The nanobody studied here covered a largely helical surface of a bacterial Nif11 domain-containing protein, where aromatic and aliphatic side chains lay among charged and polar ones. All structures and changes in binding came from computation, not from experiment.

Target sequence: MTVANAQTFIKRGLIDSELRARLNRASDSGEIQKILEEENMGFTPGEFDEAFHHALTDCQTTDAANQTKEFKGWWDLLFQTF

Starting nanobody sequence: QVQLQESGGGLVQPGGSLRLSCAASGLITDDYMMSWYRQAPGKERELVATTLSISGKVQYADSVKGRFTISRDNAKNTVSLQMNSLKPEDTAVYYCNLLDFPDYGFASYWGQGTQVTVSS

Residues are numbered sequentially along each chain, not by an antibody scheme. Each mutant carried one swap in the binder and was compared with the template, the best design up to that point.

## Mutant 1: position 104

The CDR3 swap p.Tyr104Thr was predicted to be harmless. The tyrosine had rested on the target's Ile15, while threonine only grazed target residues Leu14, Ile15 and Arg20, suggesting that the ring contributed little. The template kept tyrosine.

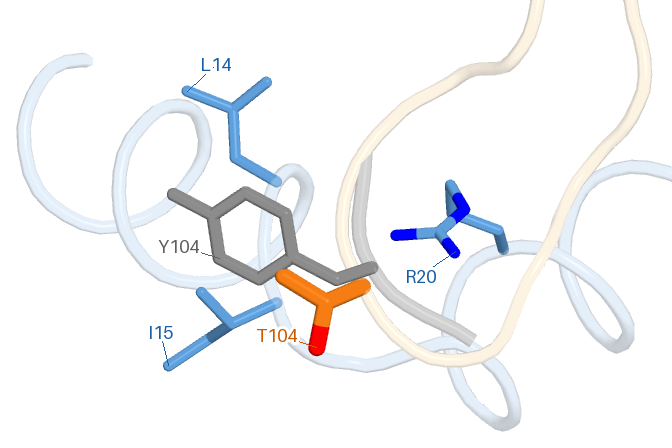
The p.Tyr104Thr swap beside target Leu14, Ile15 and Arg20, with the old side chain gray, the new one orange and target residues blue. In every panel, a dashed line is a polar contact in that particular model; a bond that most other predictions lack is treated as absent in the text.

## Mutant 2: position 104

With p.Tyr104Glu, computed binding stayed about level. Glutamate brushed the same residues as threonine and formed no salt bridge with the target's Arg20. The position seemed tolerant of both size and charge, and the template was unchanged.

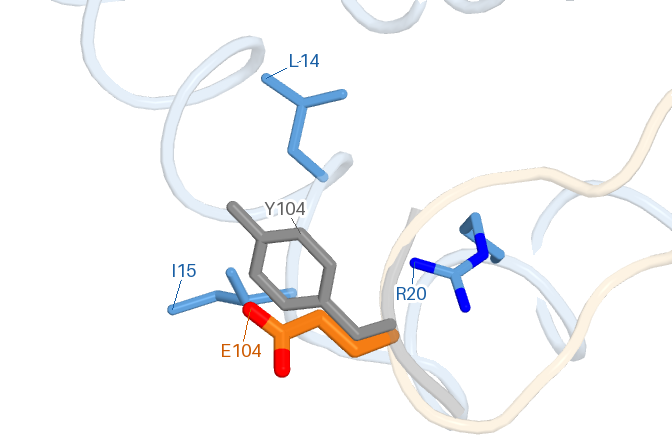
The p.Tyr104Glu swap beside target Leu14, Ile15 and Arg20.

## Mutant 3: position 101

The CDR3 swap p.Phe101Leu was predicted to impair binding. Leucine still touched the target's Trp74, but probably matched its flat indole less well than an aromatic ring did. Phenylalanine stayed.

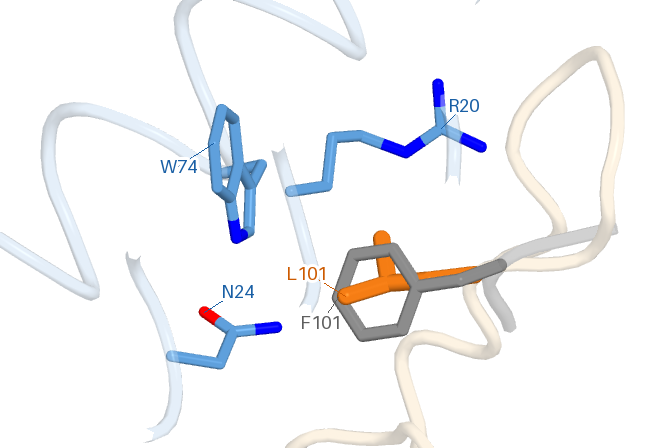
The p.Phe101Leu swap with target Arg20, Asn24 and Trp74.

## Mutant 4: position 52

For p.Leu52Phe in CDR2, the predicted effect was strongly positive. Leucine had leaned on the target's polar Asn24, whereas phenylalanine reached target Trp74, Leu77 and Leu78. Burying a ring against this hydrophobic cluster was the likely benefit. This mutant became the template.

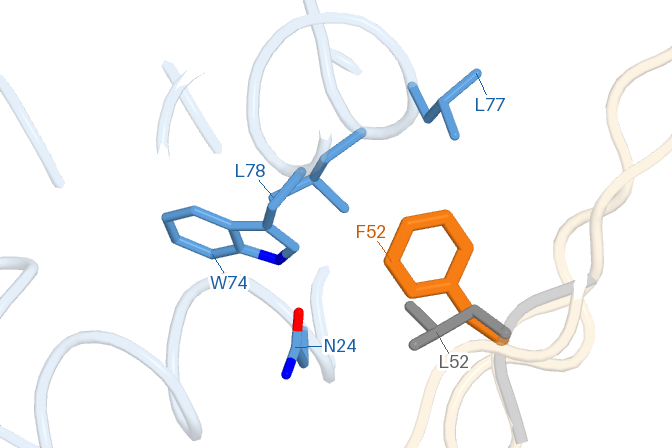
The p.Leu52Phe swap with target Asn24, Trp74, Leu77 and Leu78.

## Mutant 5: position 32

Computed binding went down with p.Tyr32Asn in CDR1. Neither side chain touched the target consistently, but the binder's neighboring Met33 lost contact with target Trp74. The tyrosine, which was retained, may have supported the loop's shape.

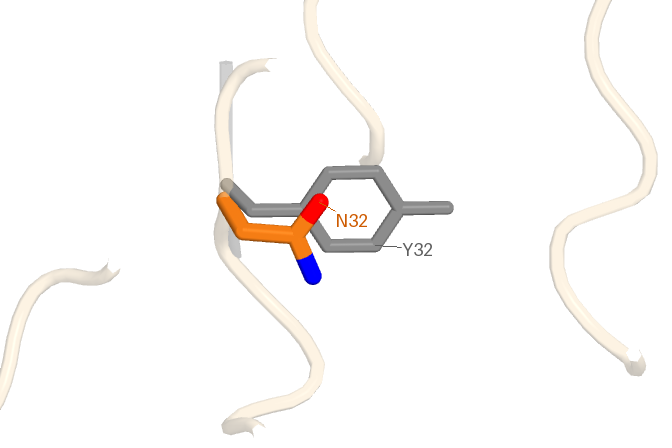
The p.Tyr32Asn swap, with no target residue near enough to draw.

## Mutant 6: position 50

The modelled interface deteriorated sharply with p.Thr50Pro in CDR2. Proline touched the target's Leu77 as threonine had, but the binder's Phe52 lost that residue, and binder Gly105 lost a backbone hydrogen bond to target Arg20. Rigid and lacking an amide hydrogen, proline may have distorted the strand. It was discarded.

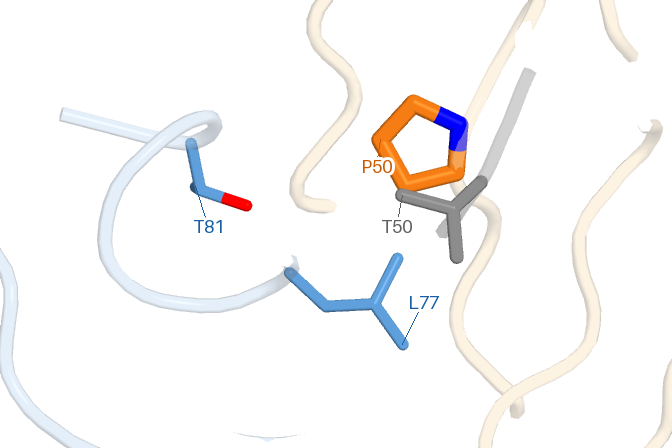
The p.Thr50Pro swap with target Leu77 and Thr81.

## Mutant 7: position 50

The swap p.Thr50Gly was predicted to improve binding. Glycine hardly reached the target's Leu77, yet the binder's Phe52, Gln59 and Ala61 gained contacts with target Asn24, Gln80 and Phe82, respectively. Removing the side chain perhaps let the surrounding surface settle closer. The template now carried Gly50 and Phe52.

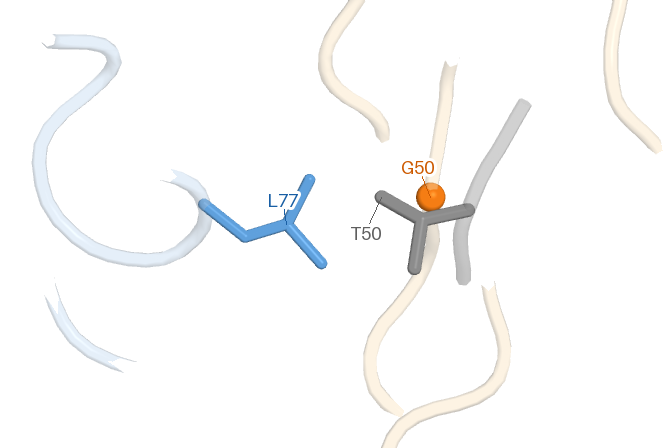
The p.Thr50Gly swap beside target Leu77.

## Mutant 8: position 99

In CDR3, p.Leu99Ile was predicted to be harmful. Leucine had lain against the target's Glu70 and Trp74, which isoleucine only skimmed. Branching nearer the backbone apparently left less bulk within reach of them, and leucine stayed.

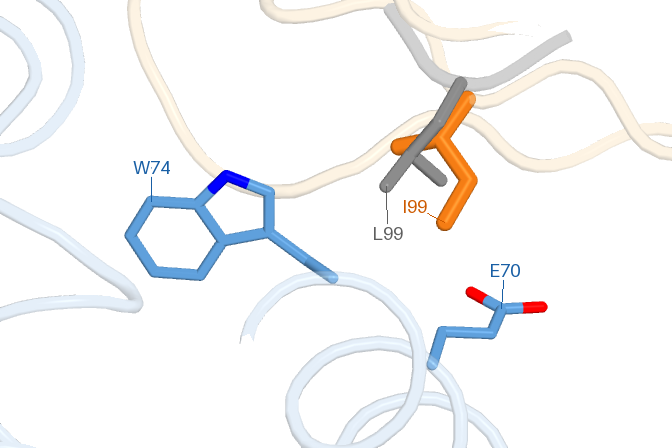
The p.Leu99Ile swap with target Glu70 and Trp74.

## Mutant 9: position 99

The predicted effect of p.Leu99Met was neutral. Flexible methionine kept the contact with the target's Trp74, though not with Glu70. Elsewhere in CDR3, backbone hydrogen bonds to target Leu14 and Arg20 gave way to other contacts, including a bond to target Ser17. These changes seemed to cancel, and the template stood.

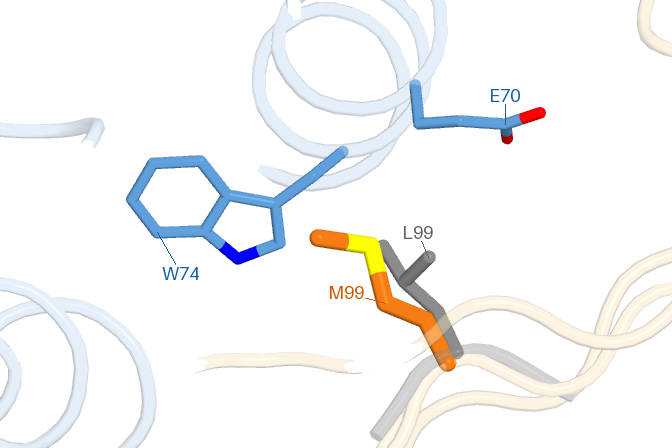
The p.Leu99Met swap with target Glu70 and Trp74.

## Mutant 10: position 103

Computed binding barely moved with p.Asp103Asn in CDR3. Both residues bonded to the target's Arg20 through their backbone, which probably made the side chain's charge dispensable. Aspartate was kept.

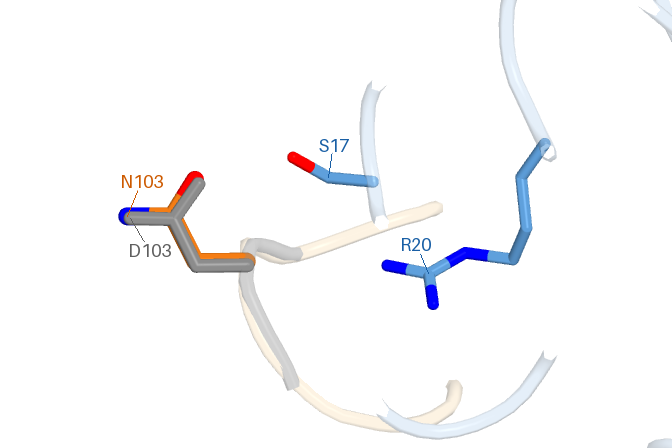
The p.Asp103Asn swap with target Ser17 and Arg20.

## Mutant 11: position 52

The swap p.Phe52Trp had a negative predicted effect. Tryptophan kept the target's Leu77 and Leu78 and hydrogen-bonded to its Asn24, but lost target Trp74. The binder's Asp31 also lost its hold on target Asn24. The larger ring seemed to overfill a space that suited phenylalanine, which remained.

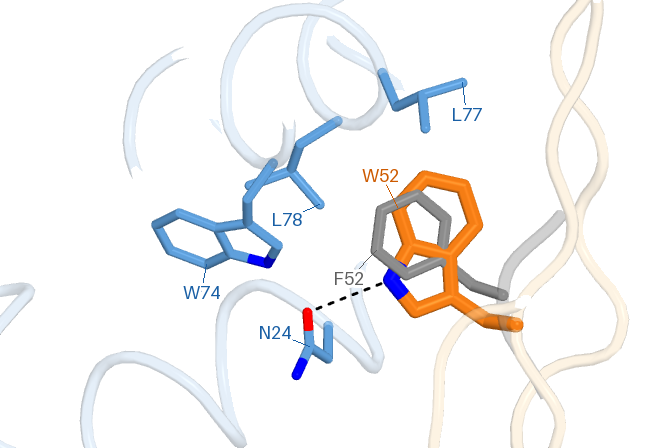
The p.Phe52Trp swap with target Asn24, Trp74, Leu77 and Leu78.

## Mutant 12: position 108

With p.Ser108Lys in CDR3, the modelled interface deteriorated. Serine's hydrogen bond to the target's Glu70 became a salt bridge, while binder Leu99 lost contact with that glutamate. The charge pair may not have repaid the cost of ordering and desolvating a long lysine. Serine stayed.

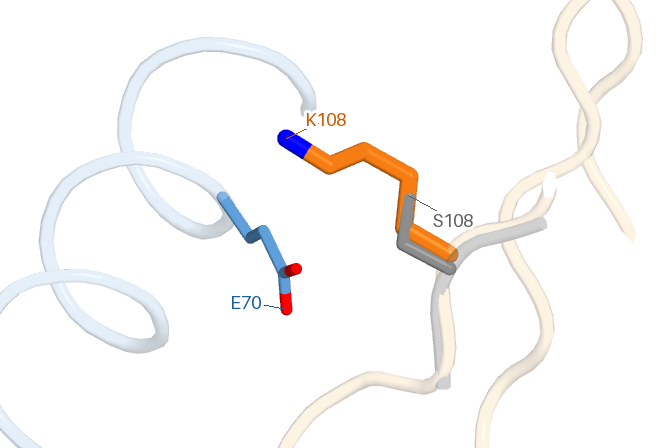
The p.Ser108Lys swap beside target Glu70.

## Mutant 13: position 101

Computed binding fell steeply with p.Phe101Tyr. The ring still met the target's Trp74 but no longer its Asn24, which the binder's Asp31 and Phe52 lost too. The added hydroxyl may have crowded this area, and the swap was dropped.

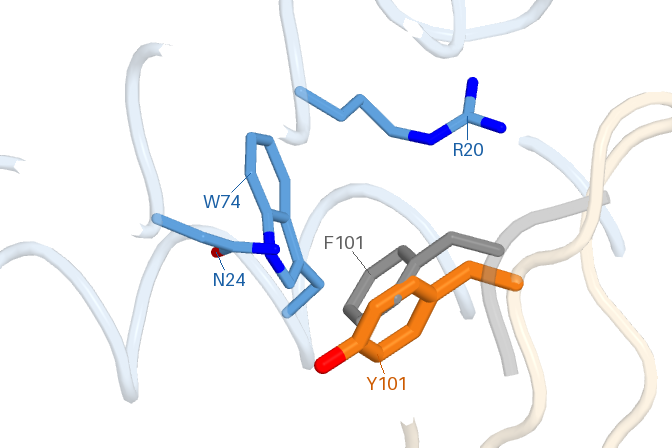
The p.Phe101Tyr swap with target Arg20, Asn24 and Trp74.

## Mutant 14: position 106

The CDR3 swap p.Phe106Trp was predicted to be helpful. Like phenylalanine, tryptophan nestled against target Leu14, Arg20, Glu70 and Phe71. It gave up target Trp74 and a backbone hydrogen bond to target Gln67, but lay against that glutamine and hydrogen-bonded to Glu70. A broad ring with a hydrogen-bond donor plausibly suited this partly polar site. Trp106 joined the template.

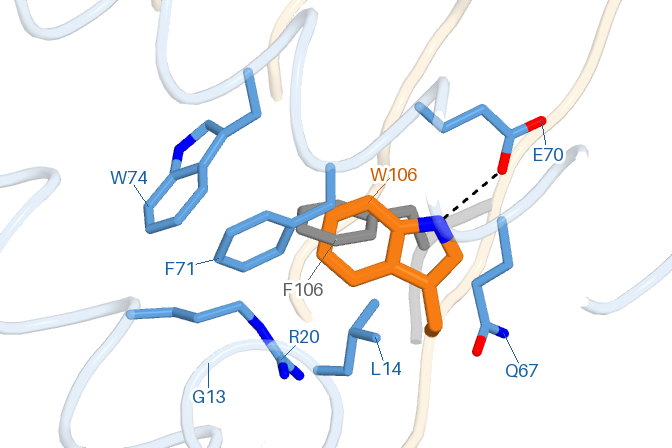
The p.Phe106Trp swap with target Gly13, Leu14, Arg20, Gln67, Glu70, Phe71 and Trp74.

## Mutant 15: position 31

In CDR1, p.Asp31Glu was predicted to impair binding. Aspartate had hydrogen-bonded to the target's Asn24, while the longer glutamate paired with target Arg25 instead. The salt bridge seemed a poor exchange, and aspartate remained.

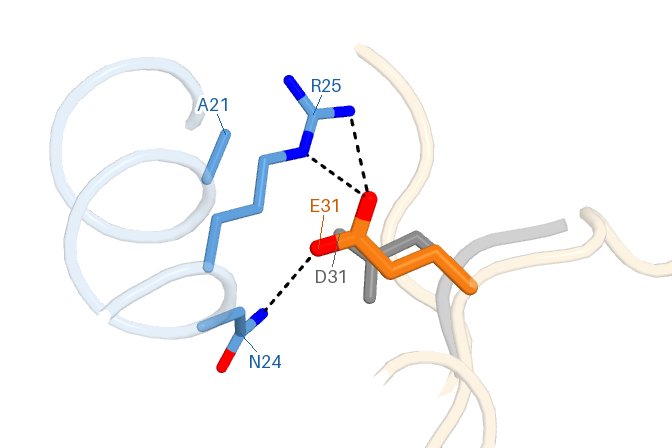
The p.Asp31Glu swap with target Ala21, Asn24 and Arg25.

## Mutant 16: position 101

On the template containing Trp106, p.Phe101Tyr was predicted to be very harmful. Tyrosine kept the target's Arg20 and Trp74, added its Asn24 and even hydrogen-bonded to Trp74, while binder Lys57 lost its bond to the backbone of target Leu78. These contacts hardly explained so large a drop, though burying a hydroxyl may have been costly on both templates. Phenylalanine stayed.

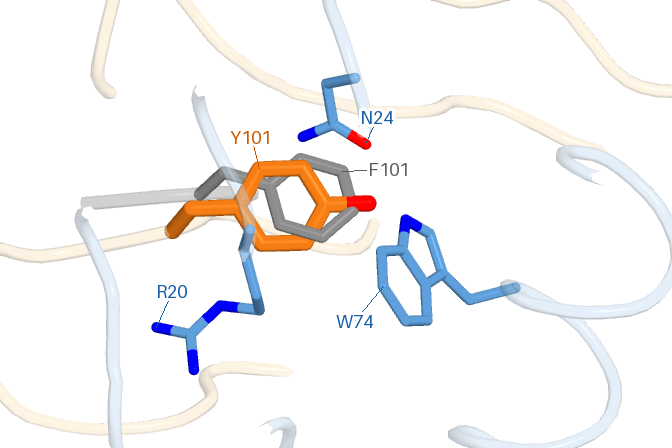
The p.Phe101Tyr swap on the Trp106 template, with target Arg20, Asn24 and Trp74.

## Mutant 17: position 31

For p.Asp31Gln, the predicted effect was strongly negative. The hydrogen bond to the target's Asn24 survived, but binder Leu47 lost target Gly73 and Leu77, and binder Phe52 lost target Trp74. As with glutamate, extra length may have been the problem, here perhaps shifting the binder. The template was unchanged.

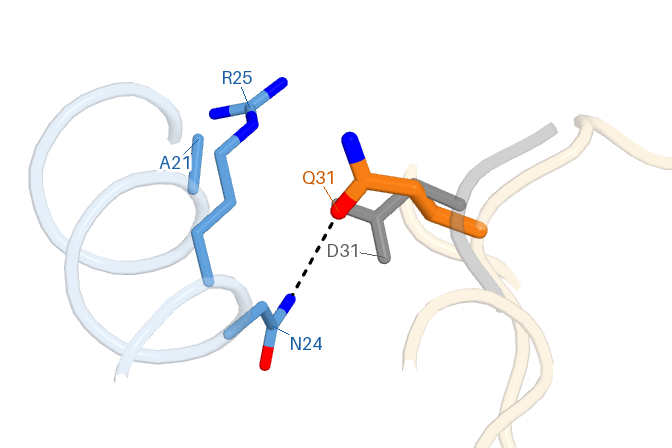
The p.Asp31Gln swap with target Ala21, Asn24 and Arg25.

## Mutant 18: position 57

Computed binding went down with p.Lys57Phe in CDR2. Lysine had hydrogen-bonded to the backbone of the target's Leu78. Phenylalanine, whose ring has no donor, only brushed target Ser27, Leu77 and Leu78, apparently too little to compensate. Lysine was retained.

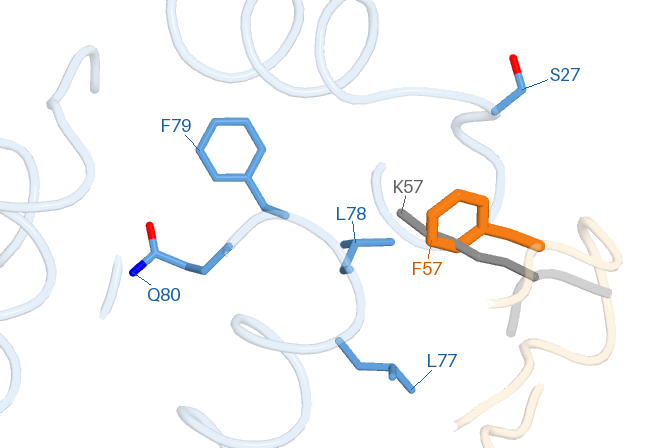
The p.Lys57Phe swap with target Ser27, Leu77, Leu78, Phe79 and Gln80.

## Mutant 19: position 101

The swap p.Phe101Lys was predicted to impair binding severely. Phenylalanine had sat against the target's Arg20 and Trp74, whereas lysine found no lasting partner, and binder Asp31 and Lys57 lost their hydrogen bonds. A flexible cation beside an arginine was probably a poor substitute for a nonpolar ring. The template stood.

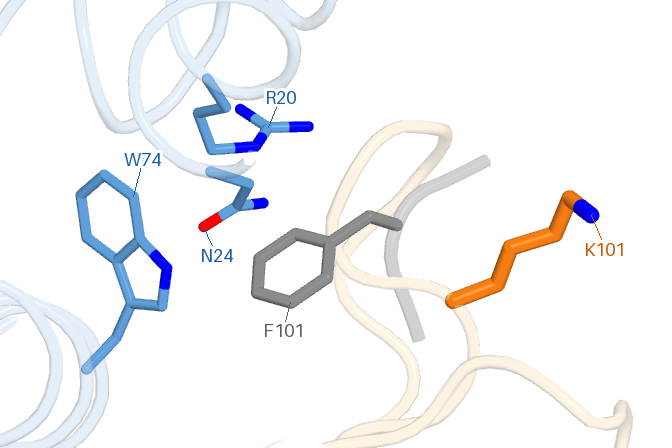
The p.Phe101Lys swap with target Arg20, Asn24 and Trp74.

## The resulting design

The best design combined p.Thr50Gly, p.Leu52Phe and p.Phe106Trp. It was predicted to bind far better than the starting nanobody, and its interface was modelled with confidence.

Final sequence: QVQLQESGGGLVQPGGSLRLSCAASGLITDDYMMSWYRQAPGKERELVAGTFSISGKVQYADSVKGRFTISRDNAKNTVSLQMNSLKPEDTAVYYCNLLDFPDYGWASYWGQGTQVTVSS

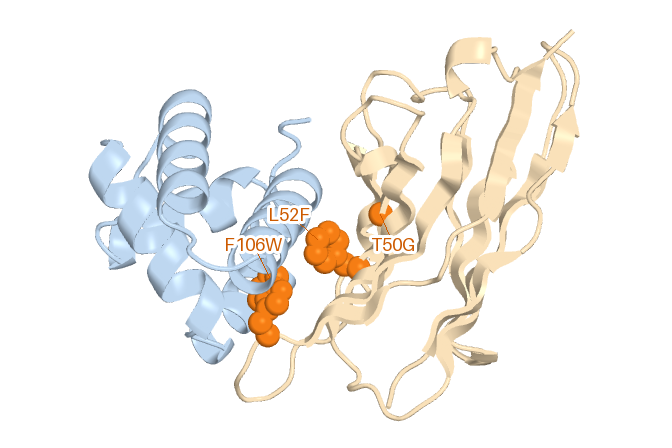
The final complex, with the target pale blue, the binder pale orange and side chains that differ from the start as orange spheres.

The predictions favored aromatic rings matched to their sites: Phe52 on the target's Trp74, Leu77 and Leu78, Phe101 against its Arg20 and Trp74, and Trp106 among its Leu14, Arg20, Gln67, Glu70 and Phe71. Glycine was preferred at binder position 50, and leucine or methionine at 99. Around these, the models favored a short Asp31 for target Asn24, a small Ser108 for target Glu70, and the Lys57 donor for the backbone of target Leu78. Binder positions 103 and 104 tolerated the swaps tried.

The predictions argued against proline at binder position 50, tryptophan at 52, isoleucine at 99, longer side chains at 31, asparagine in place of Tyr32, and leucine, tyrosine or lysine at 101. New salt bridges at 31 and 108 came with weaker computed binding, so a close fit appeared to matter more on this surface than added charge pairs.